# Nanobody substitutions at the interface with a DUF302 protein

The target was a DUF302 domain-containing protein from a Gammaproteobacteria bacterium.

Target sequence: MLVAACLSACAPARGHVQTPIIHAETRTKTFENVVFDLEFAITQRNFRITGRNDIGRGIRARGVKDFPQAMIIHFCNLTLAQEALELDPLFITHMPCRVAVYDHGERVTVTTTSLPEDSDEPRVNAFSRKLNIMLRRILNFAVQ

Starting nanobody, numbered sequentially: EVQLVESGGGLVQAGGSLRLSCVASGIKLEDDFNAWYRQPPGNERDWVATIGNSGSKAADSVKGRFTVSRDNAKNTLYLQMNSLEPEDTATYYCWDNQDEIWGQGTLVTVSS

Predicted complex (target, then binder):
């Protein structure tokens, strides 16, 4: 039982560690509409959009002209960040929040890694659960 | 140094139209998320409309009547308000997500 994002092998063990993913998808919305609704949902929940990495454009510019649209949206809320870091400074390795949008052609996916909820500290787990709920709502809005 | 300055507010009859402008200086609106909010007298600030690079969205109460747009070359955000109603009376504010700043507001009064 372990999360790959955390390599704190001072506790264990590393069998088939899976990185938990929050996933949503649509077969009816365009990539552009998904990105807009994602960013809208982010800003409506008092997050500041801090950056974008247009991965697909970068790859196409290197000569792979048909590479799909792919983008990562970065965002932050410093009040939440302060709360997280006061509970556990290692939360900084998950910052800023990031959501990926990928155009598969027949569908557009929106994904992010979830925060682990299985640490030994209940207050850390409660915070992670709160943020994961917020992330799931943001992703679900983007695809509806 | 960084400013958002709204203009275009005023007194208008119900059914009329106004166009609000928000000129940004010290920041660029391009590639940002920008919005209009309004504060009716004695009430809290309400979201009106938002624009980004690939789309826009308006609150249900103004959908079909208000249109947000942006001219990146002029670094200006606009709100076209048609079919104005007395309930639209408010101070209208421009907002920028990236820098988390507000303008000073422009008053719109809609008379019956």
């Amino acid at each position: 039982m372990l999360v790959a994002a955390c390599l704190s092998a001072c506790a264990p063990a590393r069998g088939h560690v899976q990185t938990p993913i929050i996933h949503a998808e649509t077969r009816t919305k365009t990539f552009e509409n998904v990105v807009f609704d994602l960013e809208f949902a982010i800003t409506q929940r008092n997050f500041r959009i801090t950056g974008r990495n247009d991965i697909g454009r970068g790859i196409r510019a290197r000569g792979v002209k048909d590479f799909p649209q792919a983008m990562i949206i970065h965002f932050c809320n410093l009040t939440l960040a302060q709360e997280a870091l006061e509970l556990d400074p290692l939360f900084i390795t998950h910052m800023p929040c990031r959501v990926a949008v990928y155009d598969h052609g027949e569908r557009v996916t929106v994904t992010t890694t979830s925060l682990p909820e299985d640490s030994d500290e209940p207050r850390v787990n409660a915070f992670s659960r709160k943020l994961n709920i917020m992330l799931r709502r943001i992703l679900n809005f983007a695809v509806q | 140094e960084v400013q958002l300055v709204e203009s275009g507010g005023g007194l208008v009859q119900a059914g009329g139209s106004l166009r609000l402008s928000c000129v940004a200086s010290g920041i660029k609106l391009e590639d940002d998320f920008n919005a209009w909010y309004r504060q009716p007298p004695g009430n809290e600030r309400d979201w009106v409309a938002t624009i980004g690079n690939s789309g826009s969205k308006a609150a249900d109460s103004v959908k079909g009547r208000f249109t947000v747009s942006r001219d990146n070359a002029k670094n200006t955000l606009y709100l076209q308000m048609n079919s104005l109603e007395p309930e639209d009376t408010a101070t209208y504010y421009c907002w920028d997500n990236q820098d988390e700043i507000w303008g000073q507001g422009t008053l719109v009064t809609v008379s019956s």

Every structure and effect described here was predicted, and none was measured.

## The helix face and neighbouring strand

The first candidate was Phe33Leu + Lys57Arg. In CDR1, Phe33 packed against target Phe36, Glu39, Phe40, Thr43 and Ile49; in CDR2, Lys57 lay against target Phe36 and Phe40 and formed a salt bridge with Asp37. The pair was predicted to be neutral and was not retained. The smaller leucine no longer reached Phe40 or Ile49, while arginine kept the lysine's contacts and added target Phe141, but approached the like-charged target Lys29. New salt bridges to target Arg48 and Arg52 may have offset the losses.

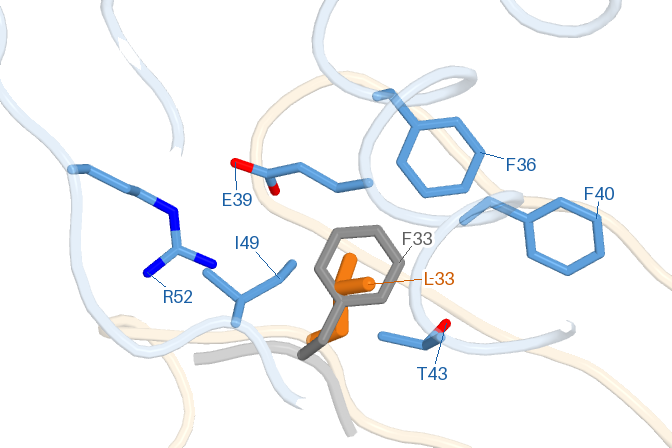
Phe33Leu near target Phe36, Phe40 and Ile49, with the old side chain gray, the new one orange and target residues blue. Here and below, any dashes link polar atoms that lie close in one sampled model; some don't hold up in repeat predictions, and the text doesn't count them.

In Ser56Thr + Glu100Gln, the CDR2 serine had only grazed target Phe36, and the CDR3 glutamate had packed against target Arg48. Predicted affinity increased, making this the best design so far. Both new residues kept the same contacts, which left the gain unexplained, although packing against Arg48 evidently did not require a negative charge.

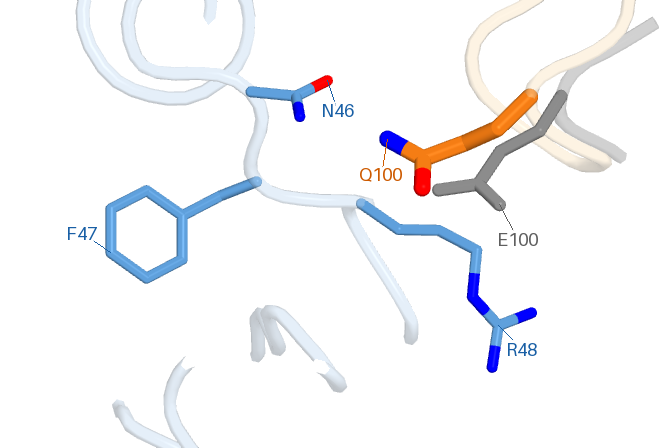
Glu100Gln beside target Asn46, Phe47 and Arg48.

Lys57Arg + Gln100Asp altered the lysine spanning target Phe36, Asp37 and Phe40 and the glutamine resting on target Arg48. Predicted binding was much weaker, with no reliable pose, and the candidate was dropped. Since Arg57 had been accommodated earlier, the shorter side chain at 100, or the combination, was the likelier cause.

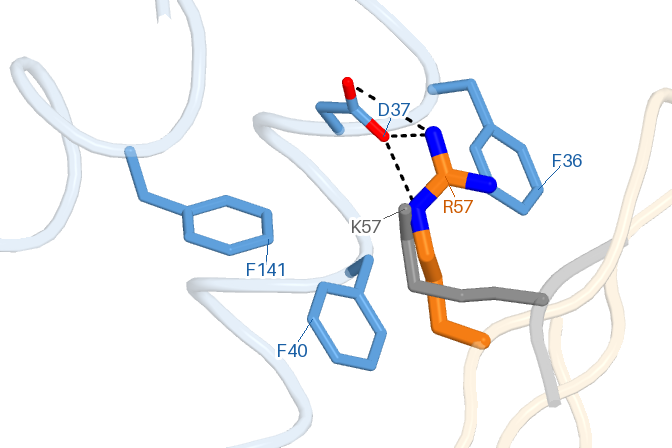
Lys57Arg with target Phe36, Asp37, Phe40 and Phe141.

Phe33Ser + Lys57Leu replaced both binder residues that lay across target Phe36 and Phe40. The predicted effect was strongly negative, and the pair was discarded. The nanobody could not be placed with confidence. Serine would leave much of the hydrophobic surface uncovered and leucine could not pair with Asp37, so either might have been responsible.

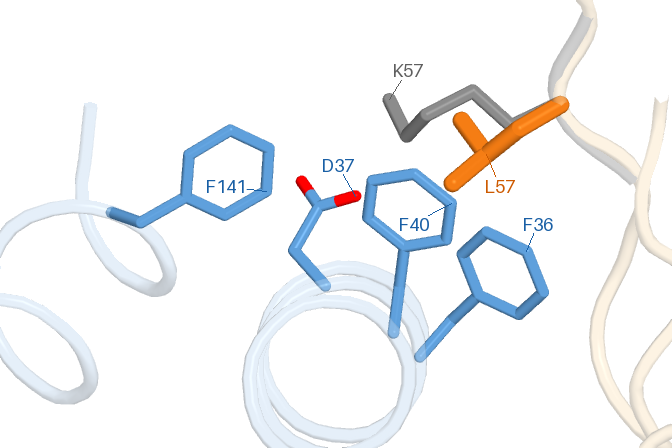
Lys57Leu, overlaid on the earlier design's pose, with target Phe36, Asp37 and Phe40.

Thr50Asn + Lys57Tyr changed the CDR2 threonine packed against target Phe40, together with the lysine contacting that same ring. This candidate was predicted to diminish binding greatly and was set aside. With no dependable pose, one could only infer that a larger polar group at 50 or a rigid, uncharged ring at 57 fitted poorly around Phe40.

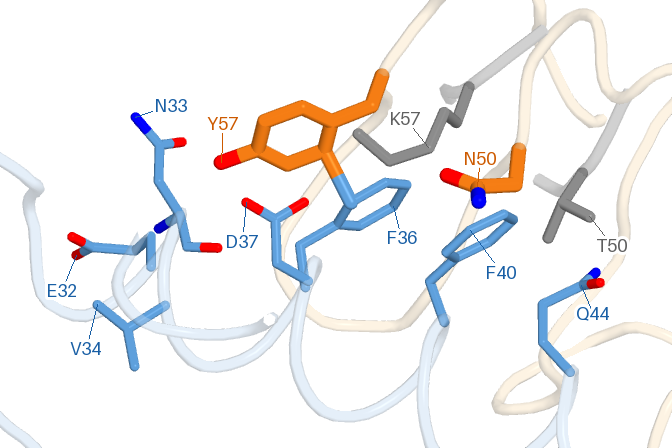
Lys57Tyr + Thr50Asn near target Phe36, Asp37, Phe40 and Gln44.

Thr50His + Asn97His again changed the threonine beside target Phe40, now with a CDR3 asparagine that packed on target Thr43 and hydrogen-bonded to the backbone of target Phe47 and Ile49. Predicted affinity decreased sharply, and neither substitution was kept. The binding mode became uncertain. An imidazole might have crowded Phe40 or failed to reproduce the amide's hydrogen bonds.

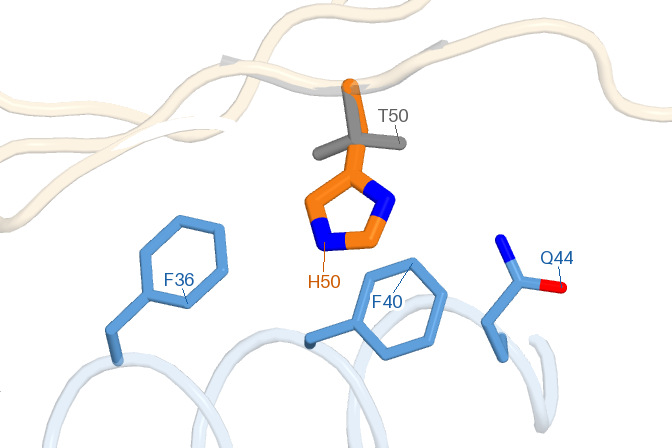
Thr50His, overlaid on the earlier design's pose, near target Phe36, Phe40 and Gln44.

Phe33Ala + Gln100Tyr replaced the ring nestled between the target helix and Ile49, and the glutamine against target Arg48. The pair was predicted to be highly deleterious and was rejected. No convincing complex emerged. As with serine, a small residue at 33 probably sacrificed packing that leucine had partly preserved, though the tyrosine may also have contributed.

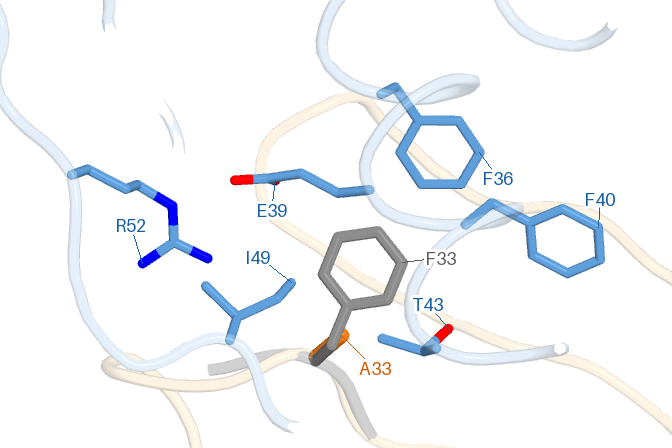
Phe33Ala, overlaid on the earlier design's pose, facing target Phe36, Phe40, Thr43 and Ile49.

## Around target Phe40 and the strand arginines

In Thr50Ser + Thr56Asn, the first threonine had packed against target Phe40 and the second had scarcely met target Phe36. Predicted binding was stronger, and this became the best design so far. Ser50 still touched Phe40 and Asn56 stayed peripheral, while binder Ser54 gained packing against target Val35 and Phe36. Removing a methyl group at 50 may have let CDR2 settle closer, but the two substitutions were not separated.

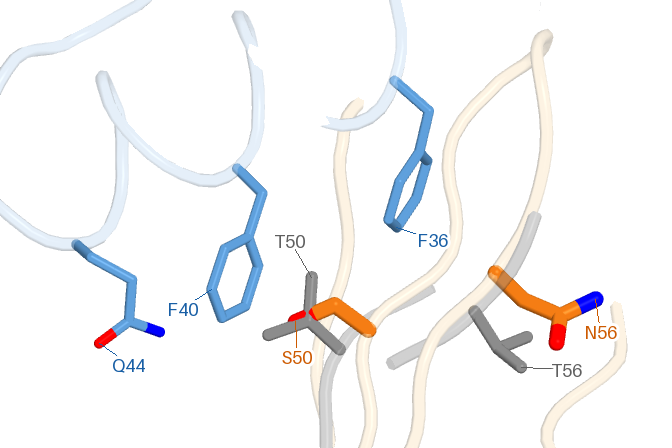
Thr50Ser + Thr56Asn with target Phe36, Phe40 and Gln44.

Ser50Ile + Gln98Tyr changed the serine against target Phe40 and a CDR3 glutamine that by then only brushed target Arg48. Predicted affinity decreased greatly, so the candidate was abandoned. Its pose was unreliable. Like asparagine and histidine, isoleucine may have been too large for position 50 despite suiting an aromatic neighbour chemically; the role of Tyr98 remained unresolved.

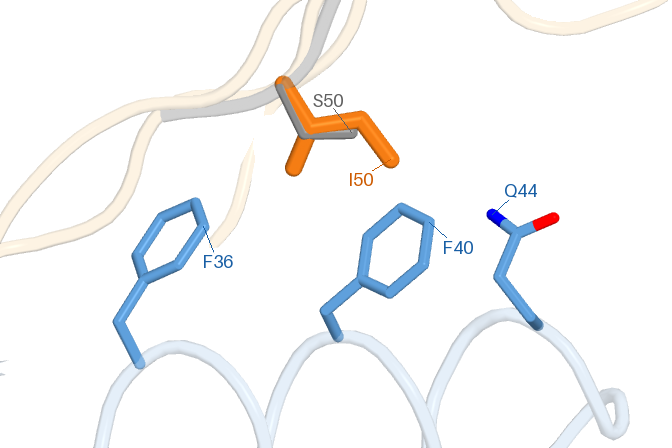
Ser50Ile near target Phe36, Phe40 and Gln44.

Asp32Asn + Gln98Glu involved two lightly engaged binder residues, the CDR1 aspartate near target Arg52 and the glutamine near target Arg48. The predicted effect was positive, and the candidate took over as the best design so far. Glu98 formed a salt bridge with Arg52, packed against target Ile49 and hydrogen-bonded through its backbone to Arg48, while Asn32 remained marginal. A carboxylate reaching this basic strand plausibly explained the gain, which came despite the loss of binder Lys57's salt bridge to Asp37 and binder Ser54's contact with Val35.

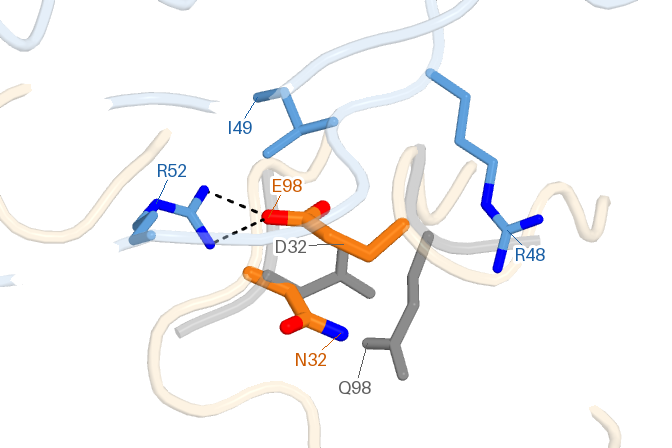
Gln98Glu + Asp32Asn beside target Arg48, Ile49 and Arg52.

Asn56Thr + Gln100Asp altered the asparagine at the fringe of target Phe36 and the glutamine packed on target Arg48. Predicted binding was weaker, and the pair was not adopted. Thr56 remained peripheral, but Asp100 largely lost contact with Arg48. Because both glutamate and glutamine had packed there, the shorter reach of aspartate was a likely cause, although reverting position 56 could also have mattered.

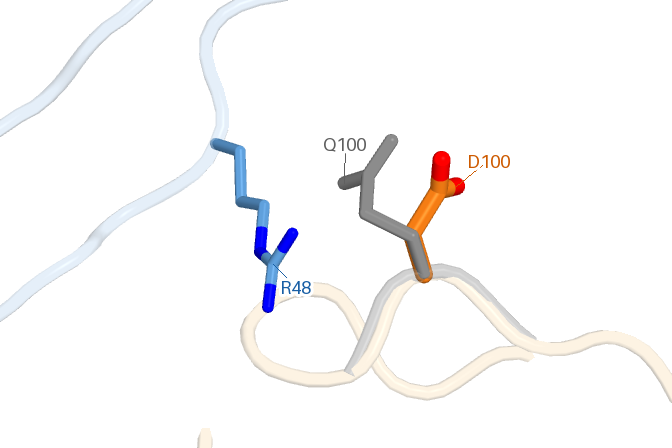
Gln100Asp beside target Arg48.

## CDR2 along the target helix

Ser54Trp + Asn56Thr replaced the serine packed against target Glu32 and the asparagine skimming target Phe36. Predicted affinity was essentially unchanged, and the best design so far stood. Tryptophan extended across target Glu32, Val35 and Phe36, while threonine made little contact. This site apparently had room for a large ring, but the added packing brought no net benefit in this pair.

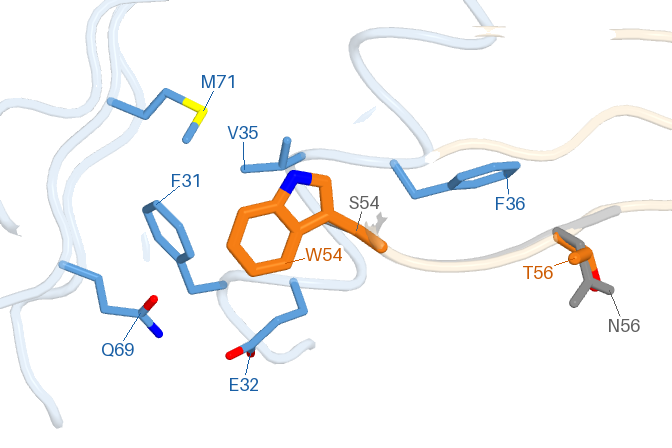
Ser54Trp + Asn56Thr near target Glu32, Val35, Phe36 and Met71.

Ser54Glu + Asn56Trp changed the same neighbours of target Glu32 and Phe36. This combination was predicted to diminish binding and was not carried forward. Glu54 lay against Glu32, Trp56 hardly engaged Phe36, and binder Tyr37 gained a hydrogen bond to target Gln44. Repulsion between the glutamates offered a reasonable, though untested, explanation.

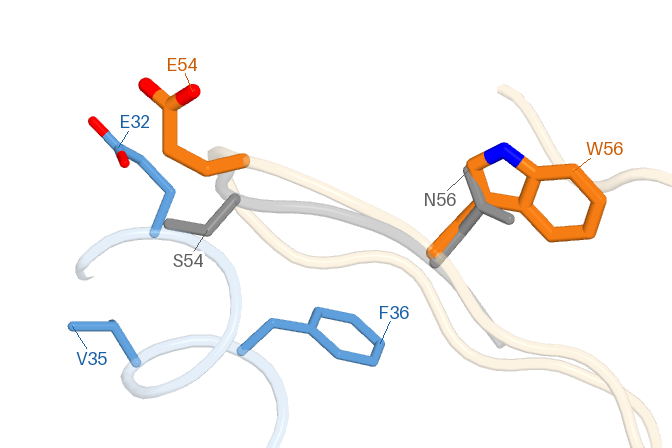
Ser54Glu + Asn56Trp with target Glu32, Val35 and Phe36.

Ser50Glu + Gly55Tyr substituted the serine on target Phe40 and a CDR2 glycine in slight contact with target Phe36. The predicted effect was strongly negative, and both were discarded. No trustworthy pose was obtained. Glutamate would bring bulk and charge against Phe40, and losing glycine might also have strained the loop.

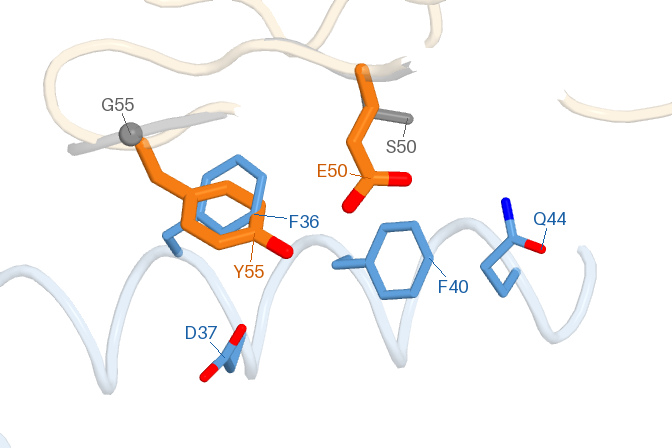
Ser50Glu + Gly55Tyr, overlaid on the earlier design's pose, near target Phe36, Asp37 and Phe40.

## CDR3 along the target strand

Ser54His + Glu98Ile changed the serine against target Glu32 and the glutamate engaging target Arg48, Ile49 and Arg52. Predicted binding was far weaker, and the candidate was rejected. His54 packed against target Glu32 and Val35, whereas Ile98 kept only the backbone hydrogen bond to Arg48. Since position 54 had accommodated tryptophan, losing the Arg52 salt bridge and Ile49 packing was the more probable cause.

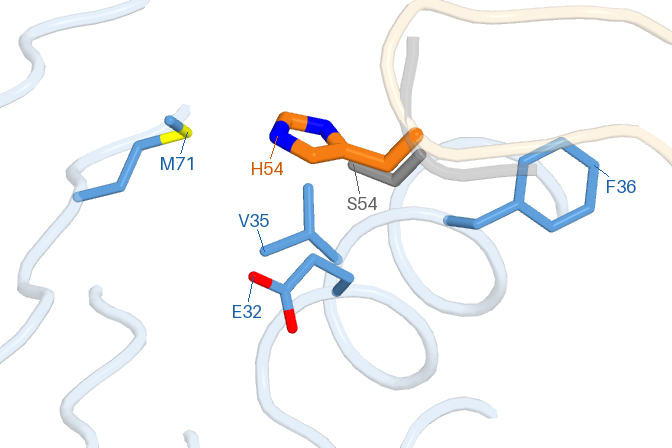
Ser54His near target Glu32, Val35, Phe36 and Met71.

Asn32Gly + Asn97Lys replaced the binder asparagine at the margin of target Arg52 and the one bonded to the backbone of target Phe47 and Ile49. The pair was predicted to be severely deleterious and was not kept. The pose was again uncertain. Lysine could not readily reproduce the amide's hydrogen bonds and would add positive charge near the target arginines, though a more flexible CDR1 might have contributed.

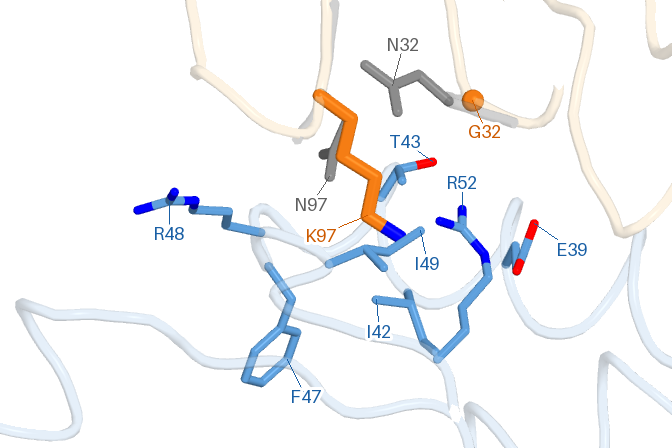
Asn97Lys + Asn32Gly, overlaid on the earlier design's pose, near target Thr43, Phe47, Ile49 and Arg52.

## The interface as a whole

The best design overall carried Asp32Asn + Thr50Ser + Ser56Asn + Gln98Glu + Glu100Gln. Its predicted binding was far stronger than that of the starting nanobody, and its interface was modelled with confidence.

Final sequence: EVQLVESGGGLVQAGGSLRLSCVASGIKLEDNFNAWYRQPPGNERDWVASIGNSGNKAADSVKGRFTVSRDNAKNTLYLQMNSLEPEDTATYYCWDNEDQIWGQGTLVTVSS

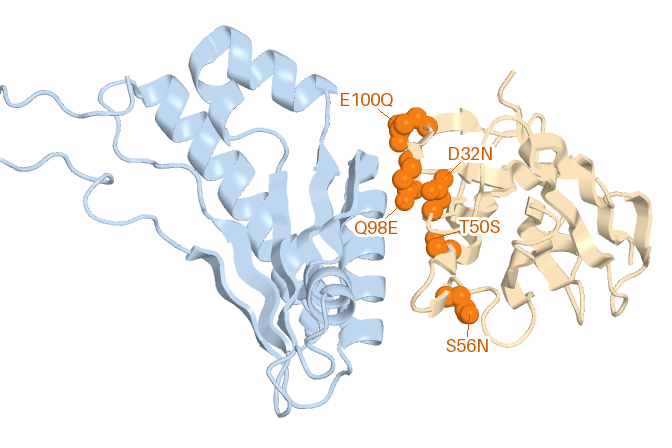
The final complex, with the target pale blue, the binder pale orange and side chains that differ from the start shown as orange spheres.

Because substitutions came in pairs, the preferences at single positions remained inferences. On the target helix, the predictions favored covering Phe36 and Phe40 with a large hydrophobic residue at binder position 33 and a long, basic one at 57, alongside framework Trp47. Position 50 appeared to need a small side chain, serine or threonine, since every candidate with anything larger lost its pose.

Along the target strand, the predictions favored Asn97 for bonding to the backbone, Glu98 for pairing with Arg52, and Gln100 for packing on Arg48, with the backbone of binder Asp31 also bonding to Arg52. Binder positions 54 and 56 seemed more permissive, but bulk there showed no predicted advantage. The choices to avoid were small residues at 33, uncharged residues at 57, replacements of Asn97, hydrophobic residues at 98, aspartate or tyrosine at 100, and an acid facing target Glu32.